The starting design is a 118-residue nanobody that finds no reliable pose on its target, a sugar-non-specific nuclease inhibitor NuiA-like protein from Bacteroidota. All structures and effects described here are computed, not measured.

Target sequence: MSIQSNLEQAANGLQMMSESDYPFTYVCTEAKVIDNDLVLKIAAKPQGTPIEQTTIEHLLRNMTDASSGSVSPQVANQFQNLAATLKSELSNLTVYRVGEVQVDVFILGLTKEGNVAGMRTKLIET

Starting nanobody: QVQLVESGGGLVQAGGSLRLSCVVSGSTLNNYRAGWYRQAPGKQRELVAAIALNDYTNYVDSVKGRFTISKDNAKKTVYLQMNSLKPEDTADYFCNLDHLYRPGEEVWGQGTQVTVSS

Predicted starting complex, target first:
């Protein structure tokens, strides 16, 4: 199975819950280095757009732990599977939050071929 | 700077009711999971109830059916309705807000004491 198929299957039906809910979509590039310039390019945002980096564990901390009280056990399990799939398919995973209020979120890592790939979603944070 | 102020604690007889309130200043409730925790003397702090943005609620088994968490976004207030109180519910009760996705955005209140006498 392709990395794209595996990631899309793991993310099927999941949404990042915020002021408006958004699904995950696959991102693939020919780039070999994950950095802010690449992130701005794939987000189609100008230089100077704020970028915040974090980890997948921190990003999904409330979504992957049913005991946190943020999501049902079923939804927590689905997010755990997405996180596990991302870690199995990609190395050097880094989360990028791009912009303010309408925040583009990229979960990016390196494929075995050394290409930057991952998933993207969106949060509305007023 | 987000601040949480709890109120509504006190002394009550077993079988009685109390309503705790947590007033939020410096932010809205948007994009936060809100929760009530409690800590009895000599025990670890435990989650009692939580309410997510999508109104999903979760309760510890020992309070299920007796306690109800709710929120009022316009008043920036989180509530815990505690009915059929038991002596084992005696604890300090703490309000908590945790931003769903932003690091470093968890906030705790100072707590309010609930004492249930037999």

Residues are numbered sequentially along each chain, not by an antibody scheme.

## Variant 1: Y56K

If the binder takes on Y56K in CDR2, its engagement with the target will likely be impaired. Neither version has a dependable pose, so contacts cannot explain the decline. The starting sequence remains the working design.

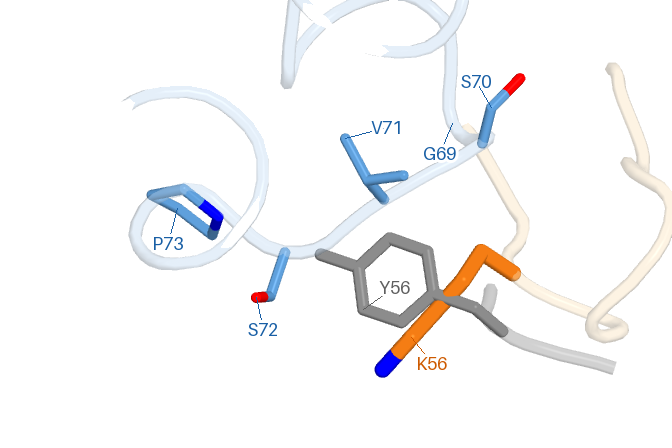
Y56K near target Ser70 and Val71, with the old side chain gray, the new one orange and target residues blue. Only one of the repeated predictions is pictured each time, with dashes for its possible hydrogen bonds; the text follows the consensus of the predictions, so the two can differ.

## Variant 2: G104N

For the binder carrying G104N in CDR3, predicted association is favored over the working design. A pose emerges, although Asn104 makes no steady target contact. Replacing a flexible glycine may help indirectly by restricting the loop's shape. G104N is kept.

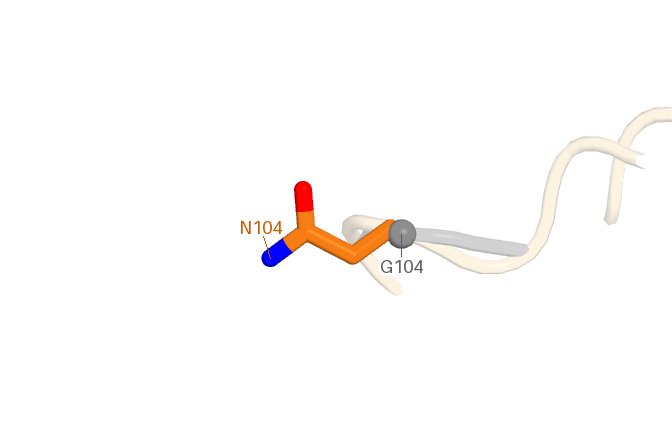
G104N, with no target residue close enough to draw.

## Variant 3: D55R

In the D55R variant, altered in CDR2, modelled binding is much stronger. Asp55 had no lasting contact, whereas Arg55 packs against target Met17 and forms a salt bridge with target Asp21. Elsewhere, binder Asn31 gains a hydrogen bond to the backbone of target Thr126, while binder Arg33 and Pro103 meet target Ser68 and Thr54, respectively.

The benefit could come from the new contacts or from removing a negative charge near Asp21. D55R is carried forward.

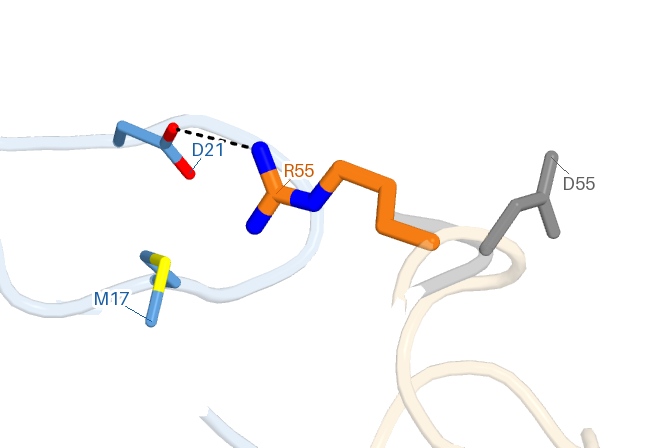
D55R with target Met17 and Asp21.

## Variant 4: L53F

When L53F is introduced into CDR2, predicted binding declines sharply. Leu53 rests on target Met17, and phenylalanine extends that contact to Met63 and Ser70. However, binder His99 loses its backbone hydrogen bond to target Asn62. The ring may fit poorly enough to shift CDR3, despite touching more of the target. Leu53 stays.

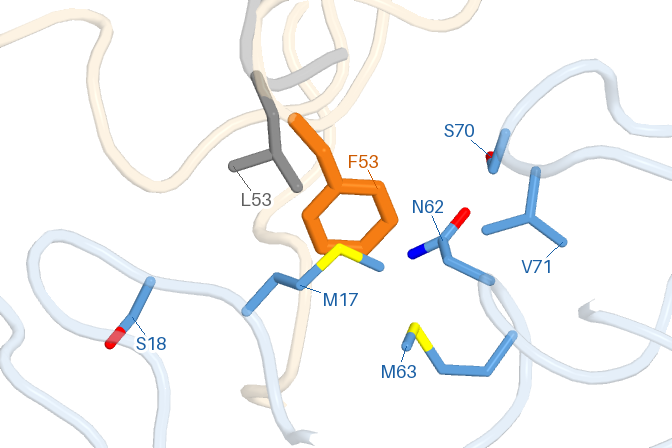
L53F with target Met17, Met63 and Ser70.

## Variant 5: D98E

With D98E in CDR3, computed binding goes down steeply. Both acids form a salt bridge with target Arg61, and binder Leu100 and Pro103 gain packing against target Asn62 and Glu52, respectively. Yet the backbone hydrogen bonds from binder His99 and Leu100 to Asn62 disappear, as does the bond from binder Asn31 to target Thr126.

Glutamate's extra methylene probably preserves the charge pair at the cost of the surrounding geometry. Asp98 is retained.

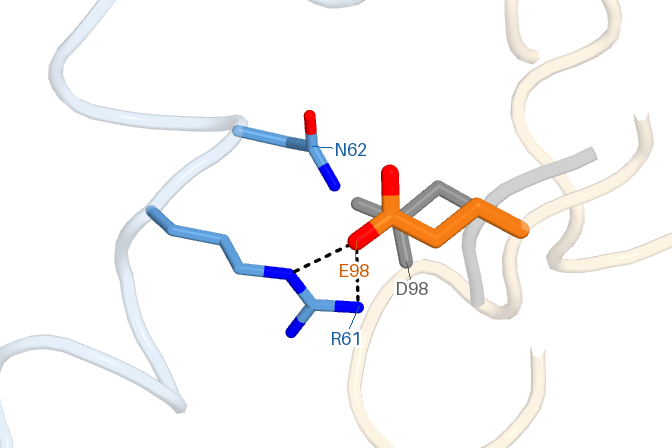
D98E with target Arg61 and Asn62.

## Variant 6: P103I

Carrying P103I in CDR3, the modelled complex appears less stable. Proline lies against target Thr54 and His58, while isoleucine keeps only His58. Losing proline's backbone constraint may matter as well. The replacement is dropped.

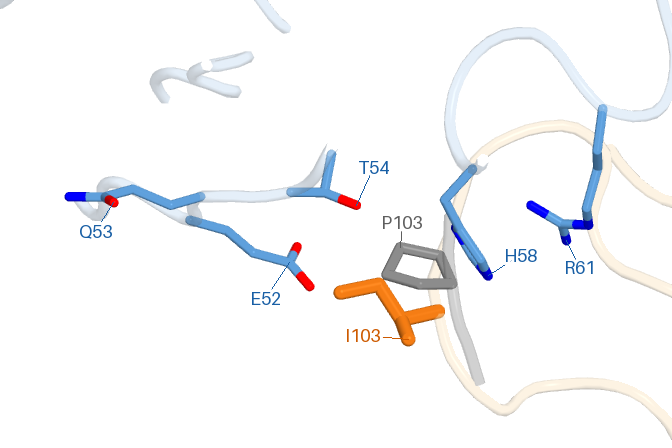
P103I with target Thr54 and His58.

## Variant 7: R102D

If the binder takes on R102D in CDR3, its engagement will likely be severely impaired. Arg102 forms a salt bridge with target Glu52, hydrogen-bonds through its backbone to target Arg61, and packs against target Arg97 despite their shared charge. With aspartate, no reliable pose remains. A short acid presumably cannot supply the same reach and would repel Glu52. Arg102 stays.

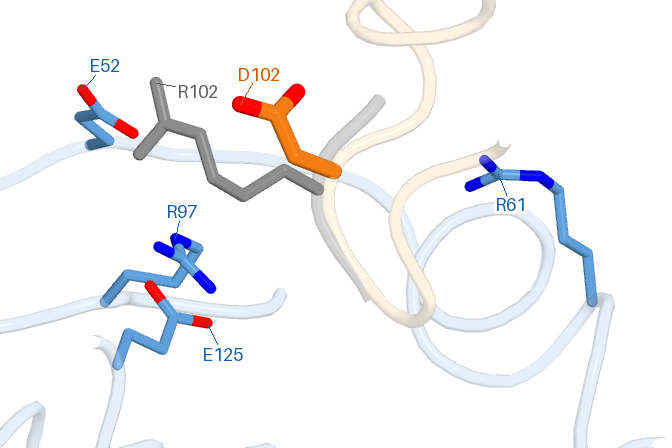
R102D with target Glu52, Arg61 and Arg97.

## Variant 8: Y101R

For the binder carrying Y101R in CDR3, predicted association is favored over the working design. Tyrosine packs against target Met16, Met17, Leu59, Met63 and Leu123 and hydrogen-bonds to the Met17 backbone. Arginine keeps that bond and the leucine contacts, gives up the methionine packing, and adds packing and a salt bridge with target Glu125.

Binder His99 and Leu100 lose their backbone bonds to target Asn62, though Leu100 now packs against it, and binder Tyr56 leaves target Val71. The new charge pair seems to outweigh these losses and the nearby positive charge of target Arg97. Y101R joins the working design.

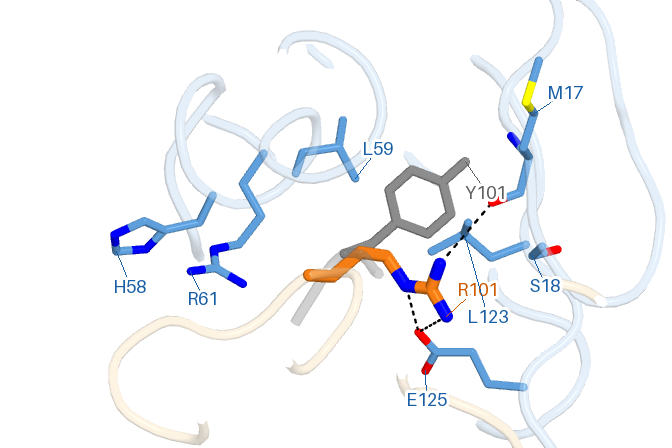
Y101R with target Met17, Leu59, Leu123 and Glu125.

## Variant 9: Y32S

In the Y32S variant, altered in CDR1, modelled binding is about as strong as in the working design. Neither side chain consistently touches the target, which probably explains the tolerance. Tyr32 is left in place.

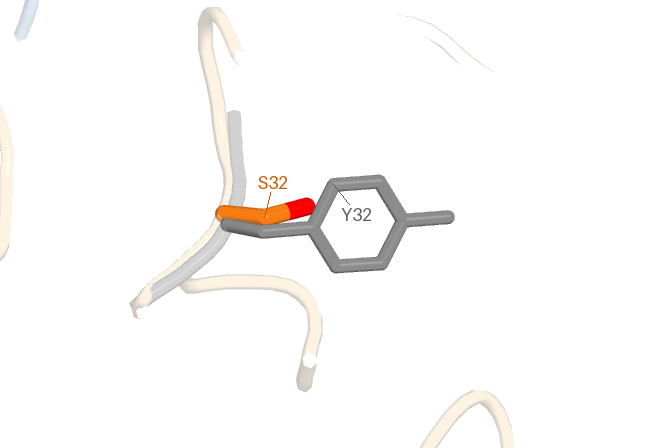
Y32S, with no target residue within drawing range.

## Variant 10: L53R

When L53R is introduced, predicted binding falls sharply. Binder Leu53 now lies against target Met17 and Ser18, and with arginine the pose becomes uncertain. As with phenylalanine, a larger side chain seems unable to reproduce leucine's fit, and this one also brings charge to a packing site. Leucine is kept.

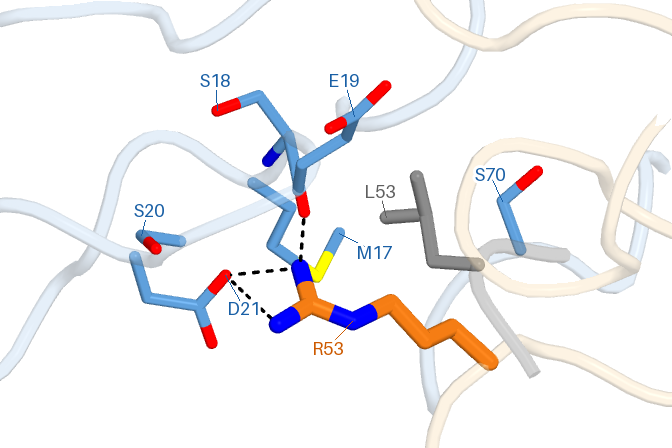
L53R with target Met17 and Ser18.

## Variant 11: D98Y

With D98Y, computed binding drops heavily. Tyrosine cannot replace the binder's salt bridge to target Arg61, and no dependable pose is found. Taken with D98E, this suggests that the position needs both negative charge and a short side chain. Asp98 stays.

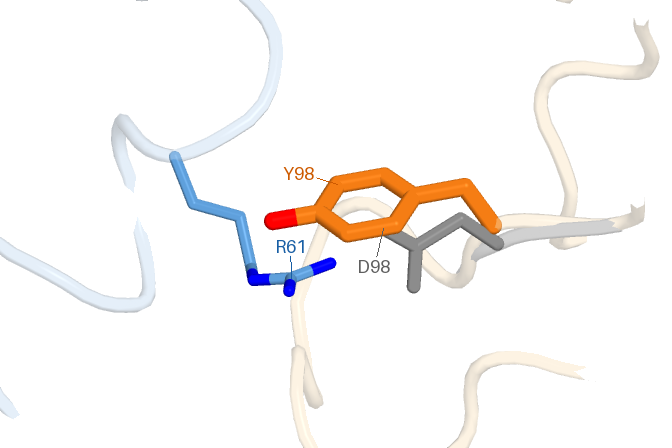
D98Y laid onto the earlier design's pose, beside target Arg61.

## Variant 12: L53K

Carrying L53K, the modelled complex appears far less stable. Leucine's packing against target Met17 and Ser18 gives way to an unresolved pose. Even slender lysine substitutes poorly, suggesting that leucine's compact, nonpolar shape matters. The working design is unchanged.

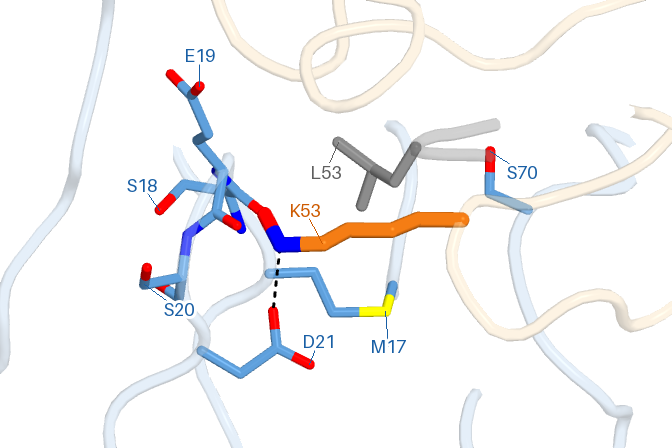
L53K with target Met17 and Ser18.

## Variant 13: P103D

If the binder takes on P103D, its engagement will likely be weakened. Both residues touch target His58, so the contacts do not explain the loss. Since isoleucine also does worse, proline's shaping of the loop is a plausible common factor. Pro103 is retained.

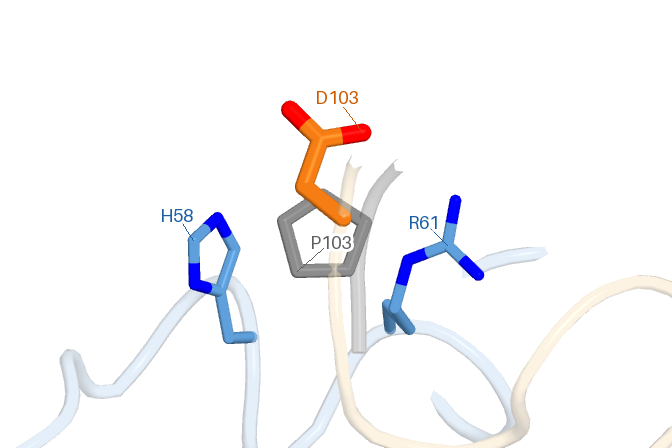
P103D with target His58 and Arg61.

## Variant 14: Y56R

For the binder carrying Y56R, predicted association is strongly disfavored. Tyr56 packs against target Met17 and Ser70, whereas the arginine variant has no settled pose. Together with the earlier lysine result, this suggests that a flat ring suits the surface better than a flexible, positive chain. Tyr56 stays.

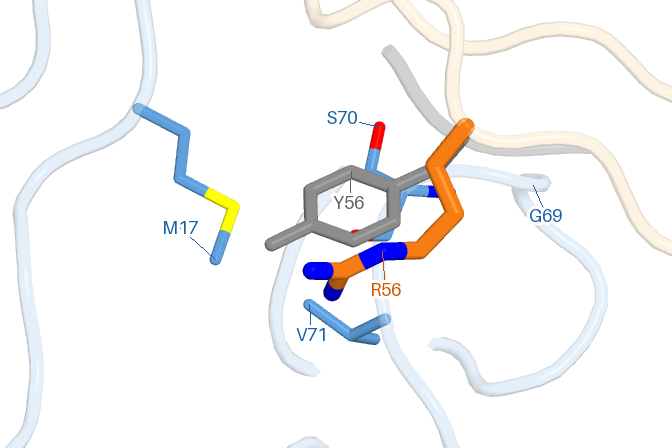
Y56R laid onto the earlier design's pose, near target Met17 and Ser70.

## Variant 15: R55N

In the R55N variant, modelled binding is roughly as strong as in the working design. The salt bridge to target Asp21 disappears, and Asn55 has no steady contact. Binder Ala52 and Asn54 gain packing against target Met17, Tyr56 shifts from Met17 to target Val71, and binder Arg101 stops packing against target Glu125.

The Asp21 bridge thus seems dispensable. The earlier gain from D55R may owe much to removing aspartate, although the new packing could be compensating here. Arg55 remains.

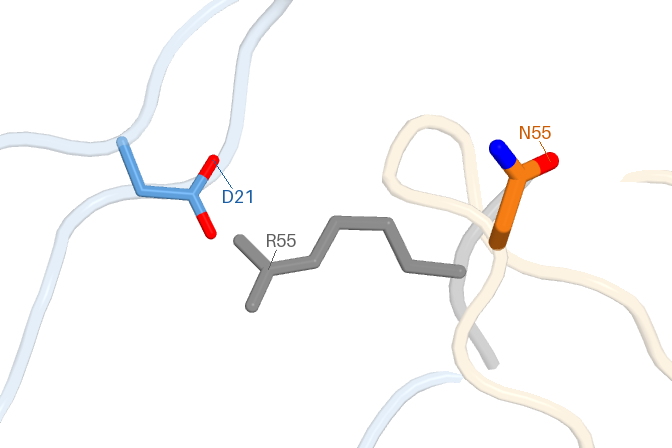
R55N with target Asp21.

## Variant 16: L100M

When L100M is introduced into CDR3, predicted binding holds steady. Methionine preserves leucine's packing against target Asn62 and adds a backbone hydrogen bond to it, without clear benefit. Either nonpolar side chain seems adequate, and Leu100 is kept.

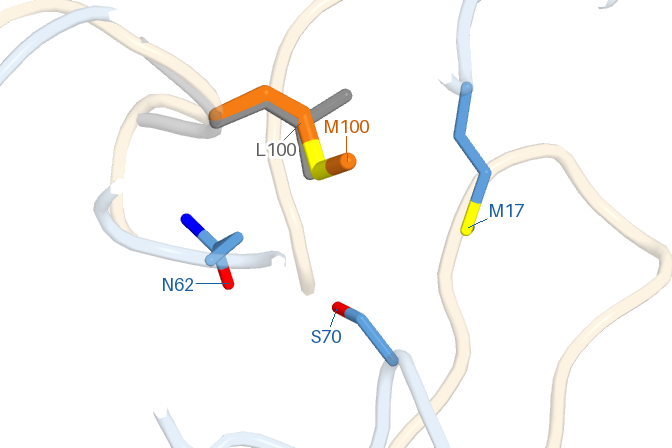
L100M with target Met17, Asn62 and Ser70.

## The final design

The best design overall carries D55R/Y101R/G104N. It is predicted to bind far better than the start, with moderate confidence in the modelled interface.

Final nanobody: QVQLVESGGGLVQAGGSLRLSCVVSGSTLNNYRAGWYRQAPGKQRELVAAIALNRYTNYVDSVKGRFTISKDNAKKTVYLQMNSLKPEDTADYFCNLDHLRRPNEEVWGQGTQVTVSS

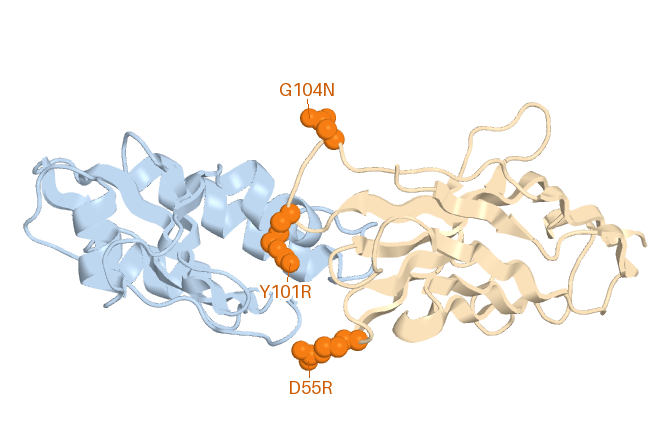
The final complex, with the target pale blue, the binder pale orange and side chains that differ from the start as orange spheres.

## What this target wants

The predictions favor a CDR3 with precisely placed charges: short, acidic Asp98 against target Arg61, and long, basic Arg101 and Arg102 reaching target Glu125 and Glu52, respectively. Arg101 also packs against target Leu59 and Leu123. Binder position 100 accepts leucine or methionine, proline is preferred at 103 beside target His58, and asparagine is favored over glycine at 104, apparently indirectly.

In CDR2, the models favor compact, nonpolar Leu53 and aromatic Tyr56 around target Met17. Binder position 55, near target Asp21, accepts arginine or neutral asparagine. In CDR1, binder Asn30 and Arg33 contact target Thr126 and Ser68, respectively, but are untested.

The changes to avoid, by these predictions, are added bulk or positive charge at binder position 53, positive charge at 56, acids at 55 or 102, a longer side chain at 98, and loss of Pro103.